Shaping a minibinder for a Capnocytophaga canimorsus GIN domain

A site built largely from beta strands poses a double chemical problem: exposed backbone groups need hydrogen-bond partners, while the nonpolar side chains around them need cover from water. Here the site belongs to the auto-transporter adhesin head GIN domain-containing protein of Capnocytophaga canimorsus, and its partner is a 72-residue minibinder. All structures and outcomes below are computed predictions, untested by experiment.

Target sequence: MKKLLNLVLGLAIVASLTHCKKEESEKHDDLKVDTEQVEVVLGSAKMVSIQAGSGNYKVFSPDASRVKVNIKANQVMLEGVAVGGPVAIEITDVKTNQKKSVDVTVVYADIELAETKISLGIGKSEKVKIKAGSGFYELIYAKQYTDFVHAHIDKENYLVVNWKSLRRNHNFK

Starting binder: DVDDLGSDYEIEFDEDEEEYIIHVLMAYRQDDGNVLYYRIDLVYSEDDEDYTITPEYDENGNIIELTIEEND

Here is the predicted structure of the unmutated complex.
Amino acid sequence: MKKLLNLVLGLAIVASLTHCKKEESEKHDDLKVDTEQVEVVLGSAKMVSIQAGSGNYKVFSPDASRVKVNIKANQVMLEGVAVGGPVAIEITDVKTNQKKSVDVTVVYADIELAETKISLGIGKSEKVKIKAGSGFYELIYAKQYTDFVHAHIDKENYLVVNWKSLRRNHNFK
Amino acid sequence: DVDDLGSDYEIEFDEDEEEYIIHVLMAYRQDDGNVLYYRIDLVYSEDDEDYTITPEYDENGNIIELTIEEND
């Protein structure tokens, strides 16, 4: 008998509290977002879903020079503009004035090339696609290669390597 | 460290392809201070008629020096 009485009493209390809170606003689910923090690659965008709420939302970036934000329905698009953060993106449910924040940090992509290595002979050029990366690279290779190796990244994101013909004897040690 | 990339070469002979390979280390420095390393193989065919290729070996058979001379 004690379990049944406690259960019934608990249900009545919850129901009463719910009714009392409805006086001045429409009933809506509490605002819920699928993540509290996210990393966005510079120059890309990431989507965050609003999982529950009234369906009417607005978004705000306190630092749009680093993270831009837009919303379409329940999908929040976060655009990485400048490396750094975190930037606390504000999501507001317009009907309930509930707020959530998502910490957004903008990062560089890890560099990735289409091949694990390239091979080239004397007087040849080879290129490999850069599949991922920041787009801002400083290429550094050993000073002793500068007489016969030229490397650069072209505007189509290829690493281009040229091994110039030797004009003199060369020694590799 | 990127500043110390070029002190030593890695040189090998690929017996299957009959090629000398020089491994070149390349680094990519990003604005956040992170460094990513990548290898490029420079390949010499043993039968390239335009060049004479002379290896030196240590006592274990490892290549410790490679001299490349353009033929006349």
């Amino acid at each position: 008998m004690k379990k049944l009485l406690n259960l019934v009493l608990g249900l009545a209390i919850v129901a009463s509290l719910t009714h009392c809170k409805k006086e001045e606003s429409e009933k809506h689910d509490d605002l819920k977002v699928d993540t509290e923090q996210v990393e966005v690659v510079l120059g890309s965008a990431k989507m965050v879903s609003i999982q529950a709420g009234s369906g009417n939302y607005k978004v705000f970036s306190p630092d749009a020079s680093r993270v831009k934000v837009n919303i379409k329905a329940n999908q929040v698009m976060l655009e990485g503009v400048a490396v750094g953060g975190p930037v606390a993106i504000e999501i507001t449910d317009v009907k309930t004035n509930q707020k959530k924040s998502v910490d957004v940090t903008v990062v560089y992509a890890d560099i990735e090339l289409a091949e694990t290595k390239i091979s080239l002979g004397i007087g040849k050029s080879e290129k490999v696609k850069i599949k991922a990366g920041s787009g801002f690279y400083e290429l550094i290779y050993a000073k002793q290669y500068t007489d016969f190796v030229h490397a650069h990244i072209d505007k189509e994101n290829y690493l281009v390597v040229n091994w110039k013909s030797l004009r003199r004897n060369h020694n590799f040690k | 460290d990127v500043d110390d990339l070029g002190s030593d070469y890695e040189i090998e002979f690929d017996e299957d392809e009959e090629e000398y390979i020089i491994h070149v280390l390349m680094a990519y420095r990003q604005d956040d201070g992170n460094v990513l390393y990548y290898r490029i193989d420079l390949v010499y065919s043993e039968d390239d008629e335009d060049y004479t290729i002379t290896p030196e070996y240590d006592e274990n058979g490892n290549i410790i020096e490679l001299t490349i001379e353009e033929n006349d």

Each trial is compared with the parent, the best design so far. Mutations are always in the binder.

What happens when Y38P puts proline into the binder's third strand? The mutation is predicted to be neutral. Tyrosine rests against target L113, T116 and K117 and hydrogen-bonds to the K117 backbone, whereas proline keeps only L113 and T116. Binder N34 meanwhile picks up target D110 and I111, which may offset the loss. The parent stays.

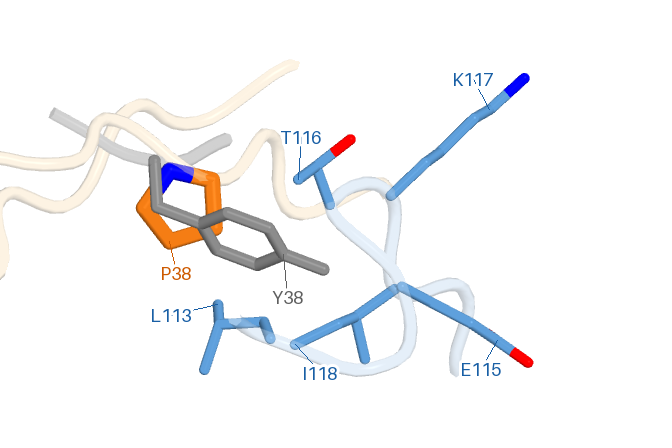
Y38P near target L113, T116 and K117, with the old side chain gray, the new one orange and the target residues blue. Each close-up shows one of several predicted models, with close polar atoms joined by dashes; the text counts only contacts that most of the models share.

Does adding a charge to the fifth strand with I64D matter? The variant ranks level with the parent and is set aside. Both isoleucine and aspartate only graze target F172 and K173, so this position probably lies too far out for its chemistry to count.

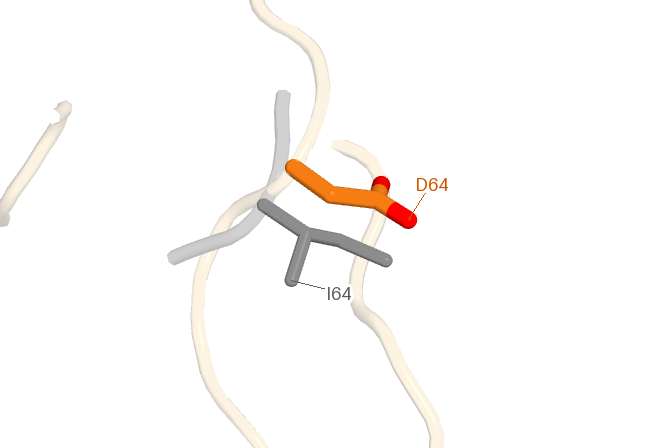
I64D, with no target residue close enough to be drawn.

How does I68Y, farther along that strand, fare? No real change in binding is predicted, and I68 stays. Isoleucine touches target L166 and F172, while tyrosine touches I122, H170 and F172. The backbone pairing with target H170 survives, suggesting that the ring fits without pulling the strand away.

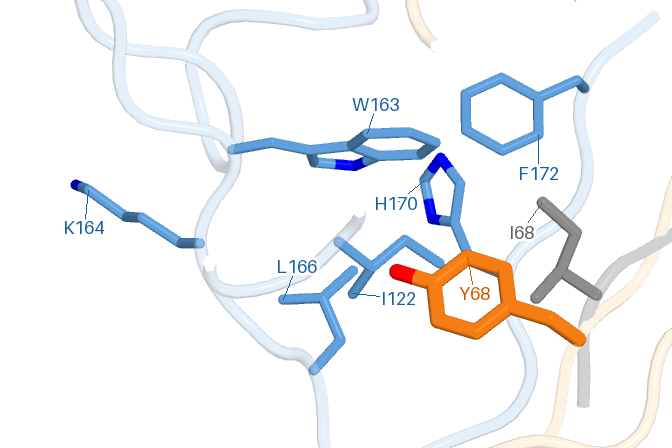
I68Y among target I122, L166, H170 and F172.

What does I22P do in the second strand? It is predicted to impair binding and is dropped. Isoleucine sits against target F172, but the proline variant cannot be placed reliably, so its contacts are unknown. Proline lacks a backbone NH and restricts backbone geometry, and it may distort a strand that carries much of the interface.

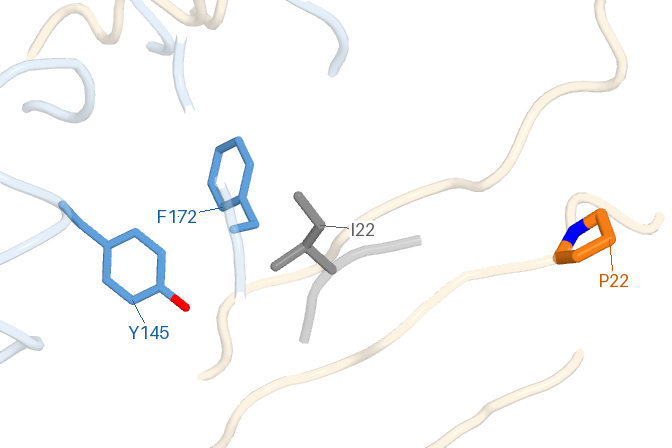
I22P laid onto the parent's pose, beside target Y145 and F172.

Does a larger side chain in the same strand, V24F, make a difference? The predicted effect is neutral, so valine remains. Both residues lean on target Y145, and the ring finds no additional partner.

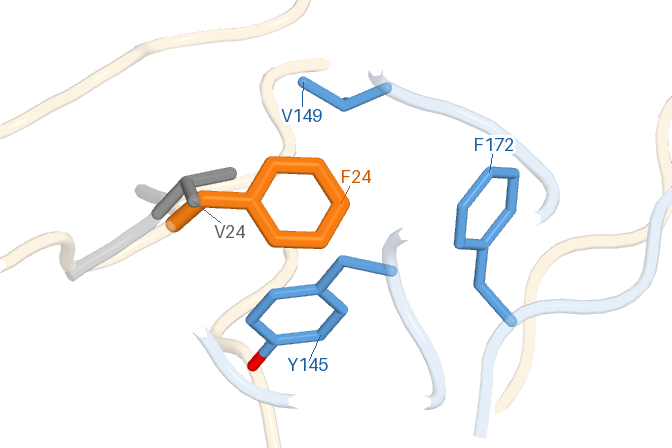
V24F with target Y145, V149 and F172.

What comes of I11Y in the first strand? There is neither a predicted gain nor a loss, and the parent stands. Tyrosine keeps isoleucine's contact with target F172 and adds hydrogen bonds to the backbone of F172 and K173. Such bonds replace bonds to water, which may be why they bring no net reward.

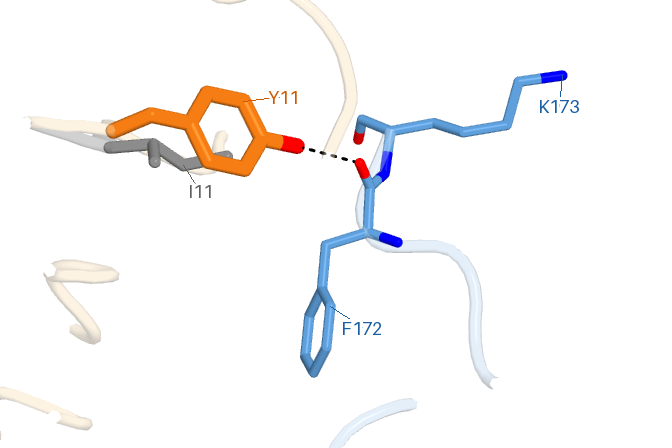
I11Y next to target F172 and K173.

How does the design respond to Q30V in the second strand? The mutation is predicted to be deleterious, and glutamine is retained. It lies against target S134, while the valine variant has no dependable modelled placement. A short, nonpolar side chain may suit this polar loop residue poorly, though there are no new contacts to confirm that.

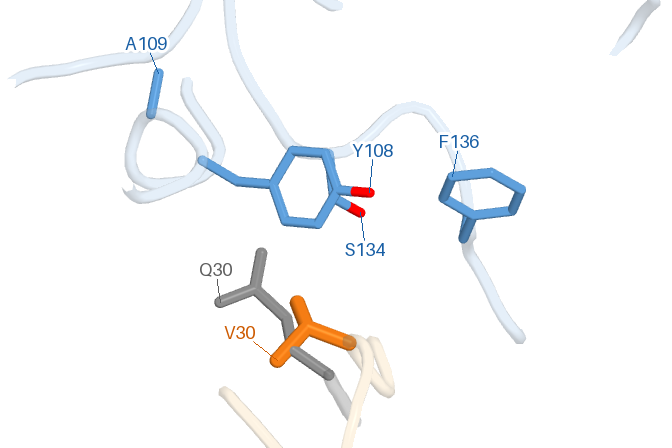
Q30V with target Y108, A109, S134 and F136.

What if Y9W exchanges one aromatic loop residue for another? The variant ranks about the same, leaving the parent in place. Tryptophan keeps tyrosine's contacts with target Q144, Y145 and F172 and swaps K173 for F148, apparently an even trade.

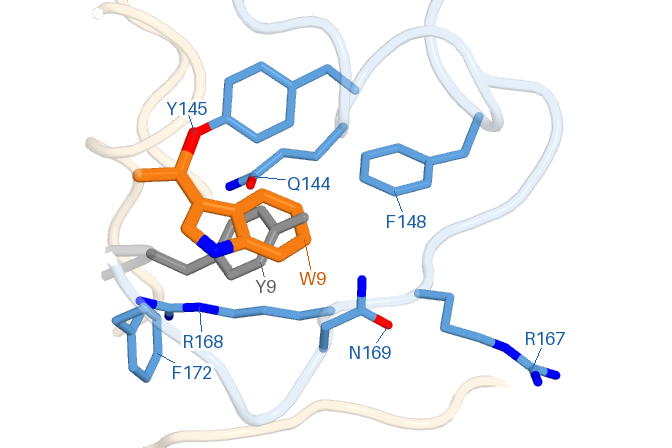
Y9W near target Q144, Y145, F148 and F172.

How does I68F, a ring without tyrosine's hydroxyl, compare with the parent? It is predicted to be neutral and is not adopted. Phenylalanine preserves the contacts with target L166 and F172 and the backbone pairing with H170, and it also reaches I122. Binder M26, Y28 and I40 each lose some packing. With isoleucine, tyrosine and phenylalanine ranking alike, position 68 seems tolerant of different bulky shapes.

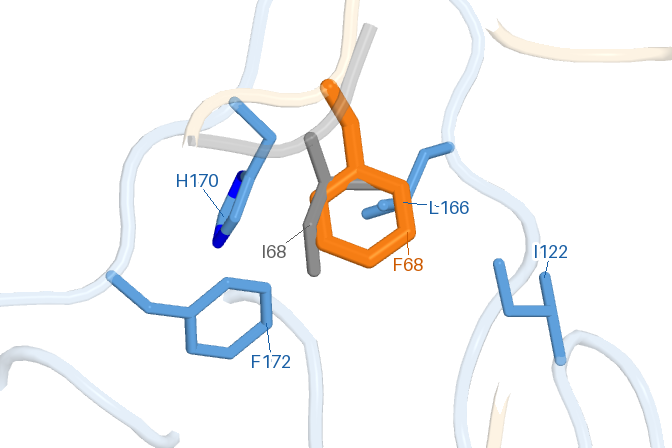
I68F among target I122, L166, H170 and F172.

What follows when Y28I replaces a ring in the second strand with a branched side chain? The result is a large predicted gain. Tyrosine contacts target L113, L139 and L159, whereas isoleucine nestles among I111, L113, I130 and Y137. Nearby, binder D31 gains hydrogen bonds to target S134 and the F136 backbone. Isoleucine favors strand geometry and has no hydroxyl to bury, so it plausibly fits this nonpolar patch more comfortably. The Y28I variant becomes the parent.

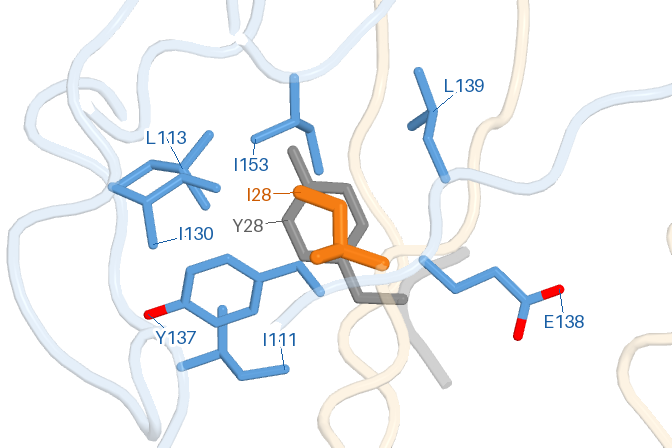
Y28I with target I111, L113, I130, Y137 and L139.

Does giving a loop glycine a side chain, G6S, change anything? Predicted binding is essentially unchanged, so glycine stays. Glycine skims target A142 and Y145, and serine just brushes A142 and Q144. Binder D31 loses its bonds to target S134 and F136 at no evident cost, suggesting that they were not the main source of the Y28I gain.

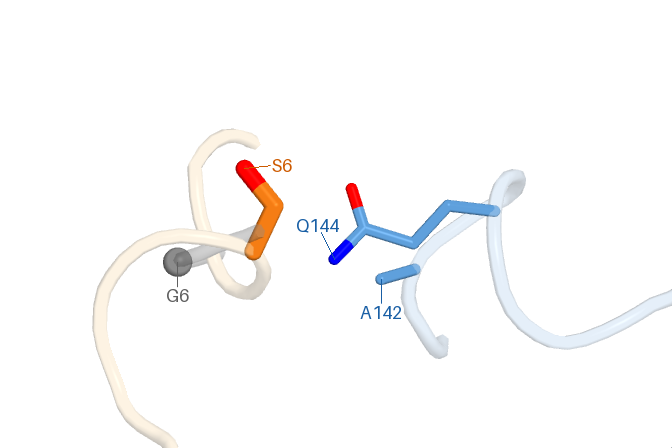
G6S beside target A142 and Q144.

What is the effect of D32I, which makes a charged loop position nonpolar? It ranks alongside the parent and is not carried forward. Aspartate touches target Y108, while isoleucine reaches V83 and V107 and pairs its backbone with Y108. The neighboring binder D31 gives up its hydrogen bonds to target S134 and F136, so gains and losses may cancel.

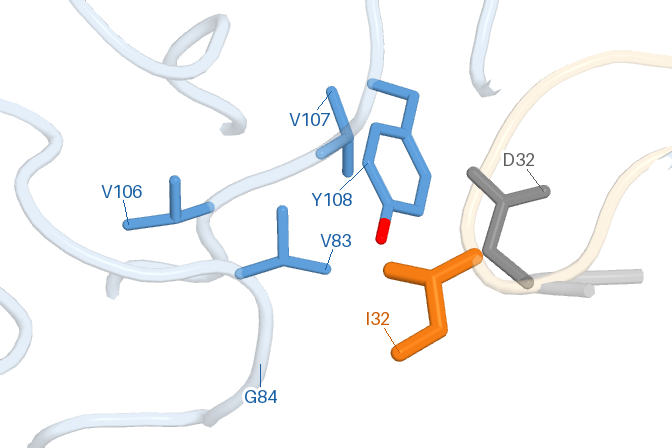
D32I near target V83, V107 and Y108.

What happens when E65D shortens an acidic side chain in the fifth strand? The prediction is neutral, and E65 is kept. Glutamate hydrogen-bonds to target N171 and lies against K173, whereas aspartate makes only glancing contact with N169, H170 and N171. Binder L66 and T67 also lose hydrogen bonds to the target. The contacts do not explain why the ranking holds.

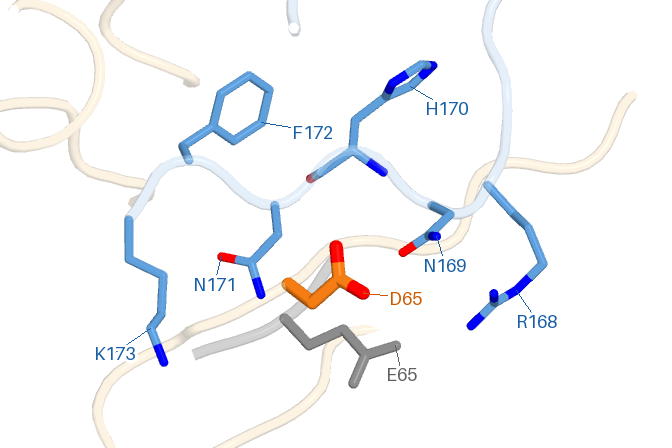
E65D with target N169, H170, N171 and K173.

How does Y44I fare in the third strand? It is predicted to improve binding. In the parent, tyrosine rests on target I122, and isoleucine settles against W163 instead. Contacts shift elsewhere too: binder I28 gains target L139, and binder M26 trades target L139 and A151 for V149. A compact, strand-favoring residue against the tryptophan may seat the interface better, although the local and distant effects cannot be separated. The parent now carries Y28I/Y44I.

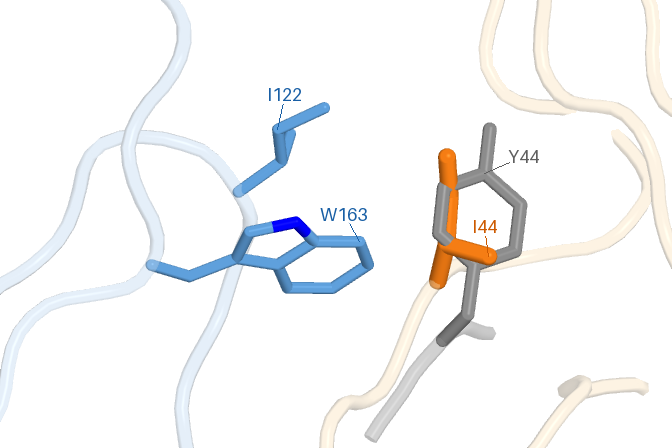
Y44I with target I122 and W163.

What does G6S do on this parent? Again it is predicted to be neutral and is left out. Glycine makes only faint contact with target A142 and Y145, while serine forms a hydrogen bond to Y145 through its backbone. That bond appears to add little.

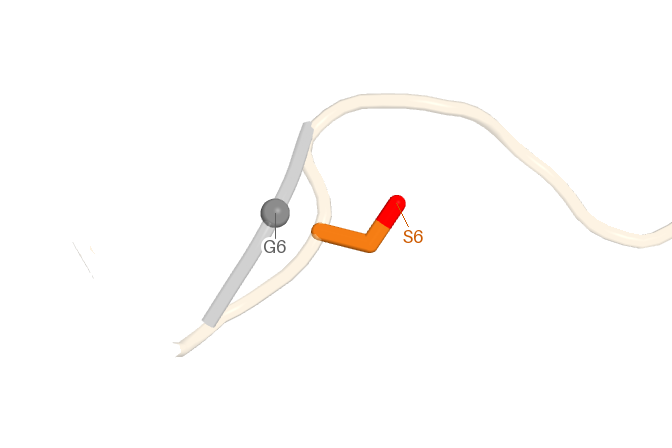
G6S, with no target residue near enough to be shown.

The best design in the series is Y28I/Y44I, which ranks far higher than the start. Its sequence: DVDDLGSDYEIEFDEDEEEYIIHVLMAIRQDDGNVLYYRIDLVISEDDEDYTITPEYDENGNIIELTIEEND

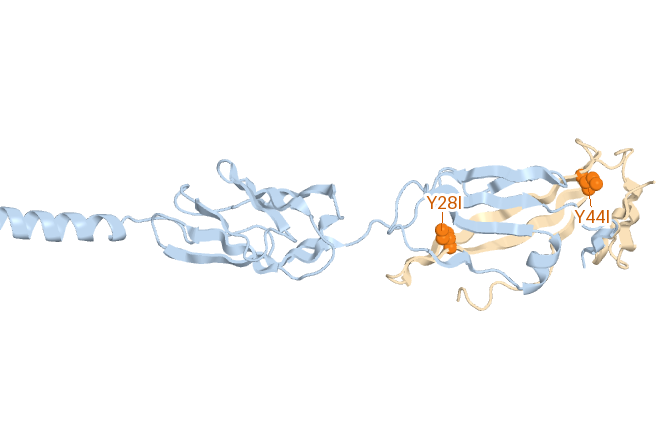
The whole final complex, with the target pale blue, the binder pale orange and the Y28I/Y44I side chains as orange spheres.

The predictions favor a binder that pairs its strands with the target's backbone. Binder A27 and R29 pair with target I140 and E138; binder R39, D41 and V43 run along target T116, I118 and L120; and binder L66, I68 and E70 meet target F172, H170 and R168. Salt bridges join binder R29 to target E138 and binder D41 to target K117, although no trial tests them.

Among side chains, the clearest predicted preference is for isoleucine over tyrosine at binder position 28, facing target I111, Y137 and L139, followed by the same choice at 44, facing target W163. Binder Y9, I11, I22, L42 and I68 cover target F172, and the bulky aliphatic or aromatic residues tried at 9, 11 and 68 serve about equally well. The predictions favor keeping I22 and Q30, and avoiding proline at 22 and valine at 30. A bigger ring or an extra hydrogen bond does not by itself bring a predicted gain; fit within the target's nonpolar patches appears to matter more.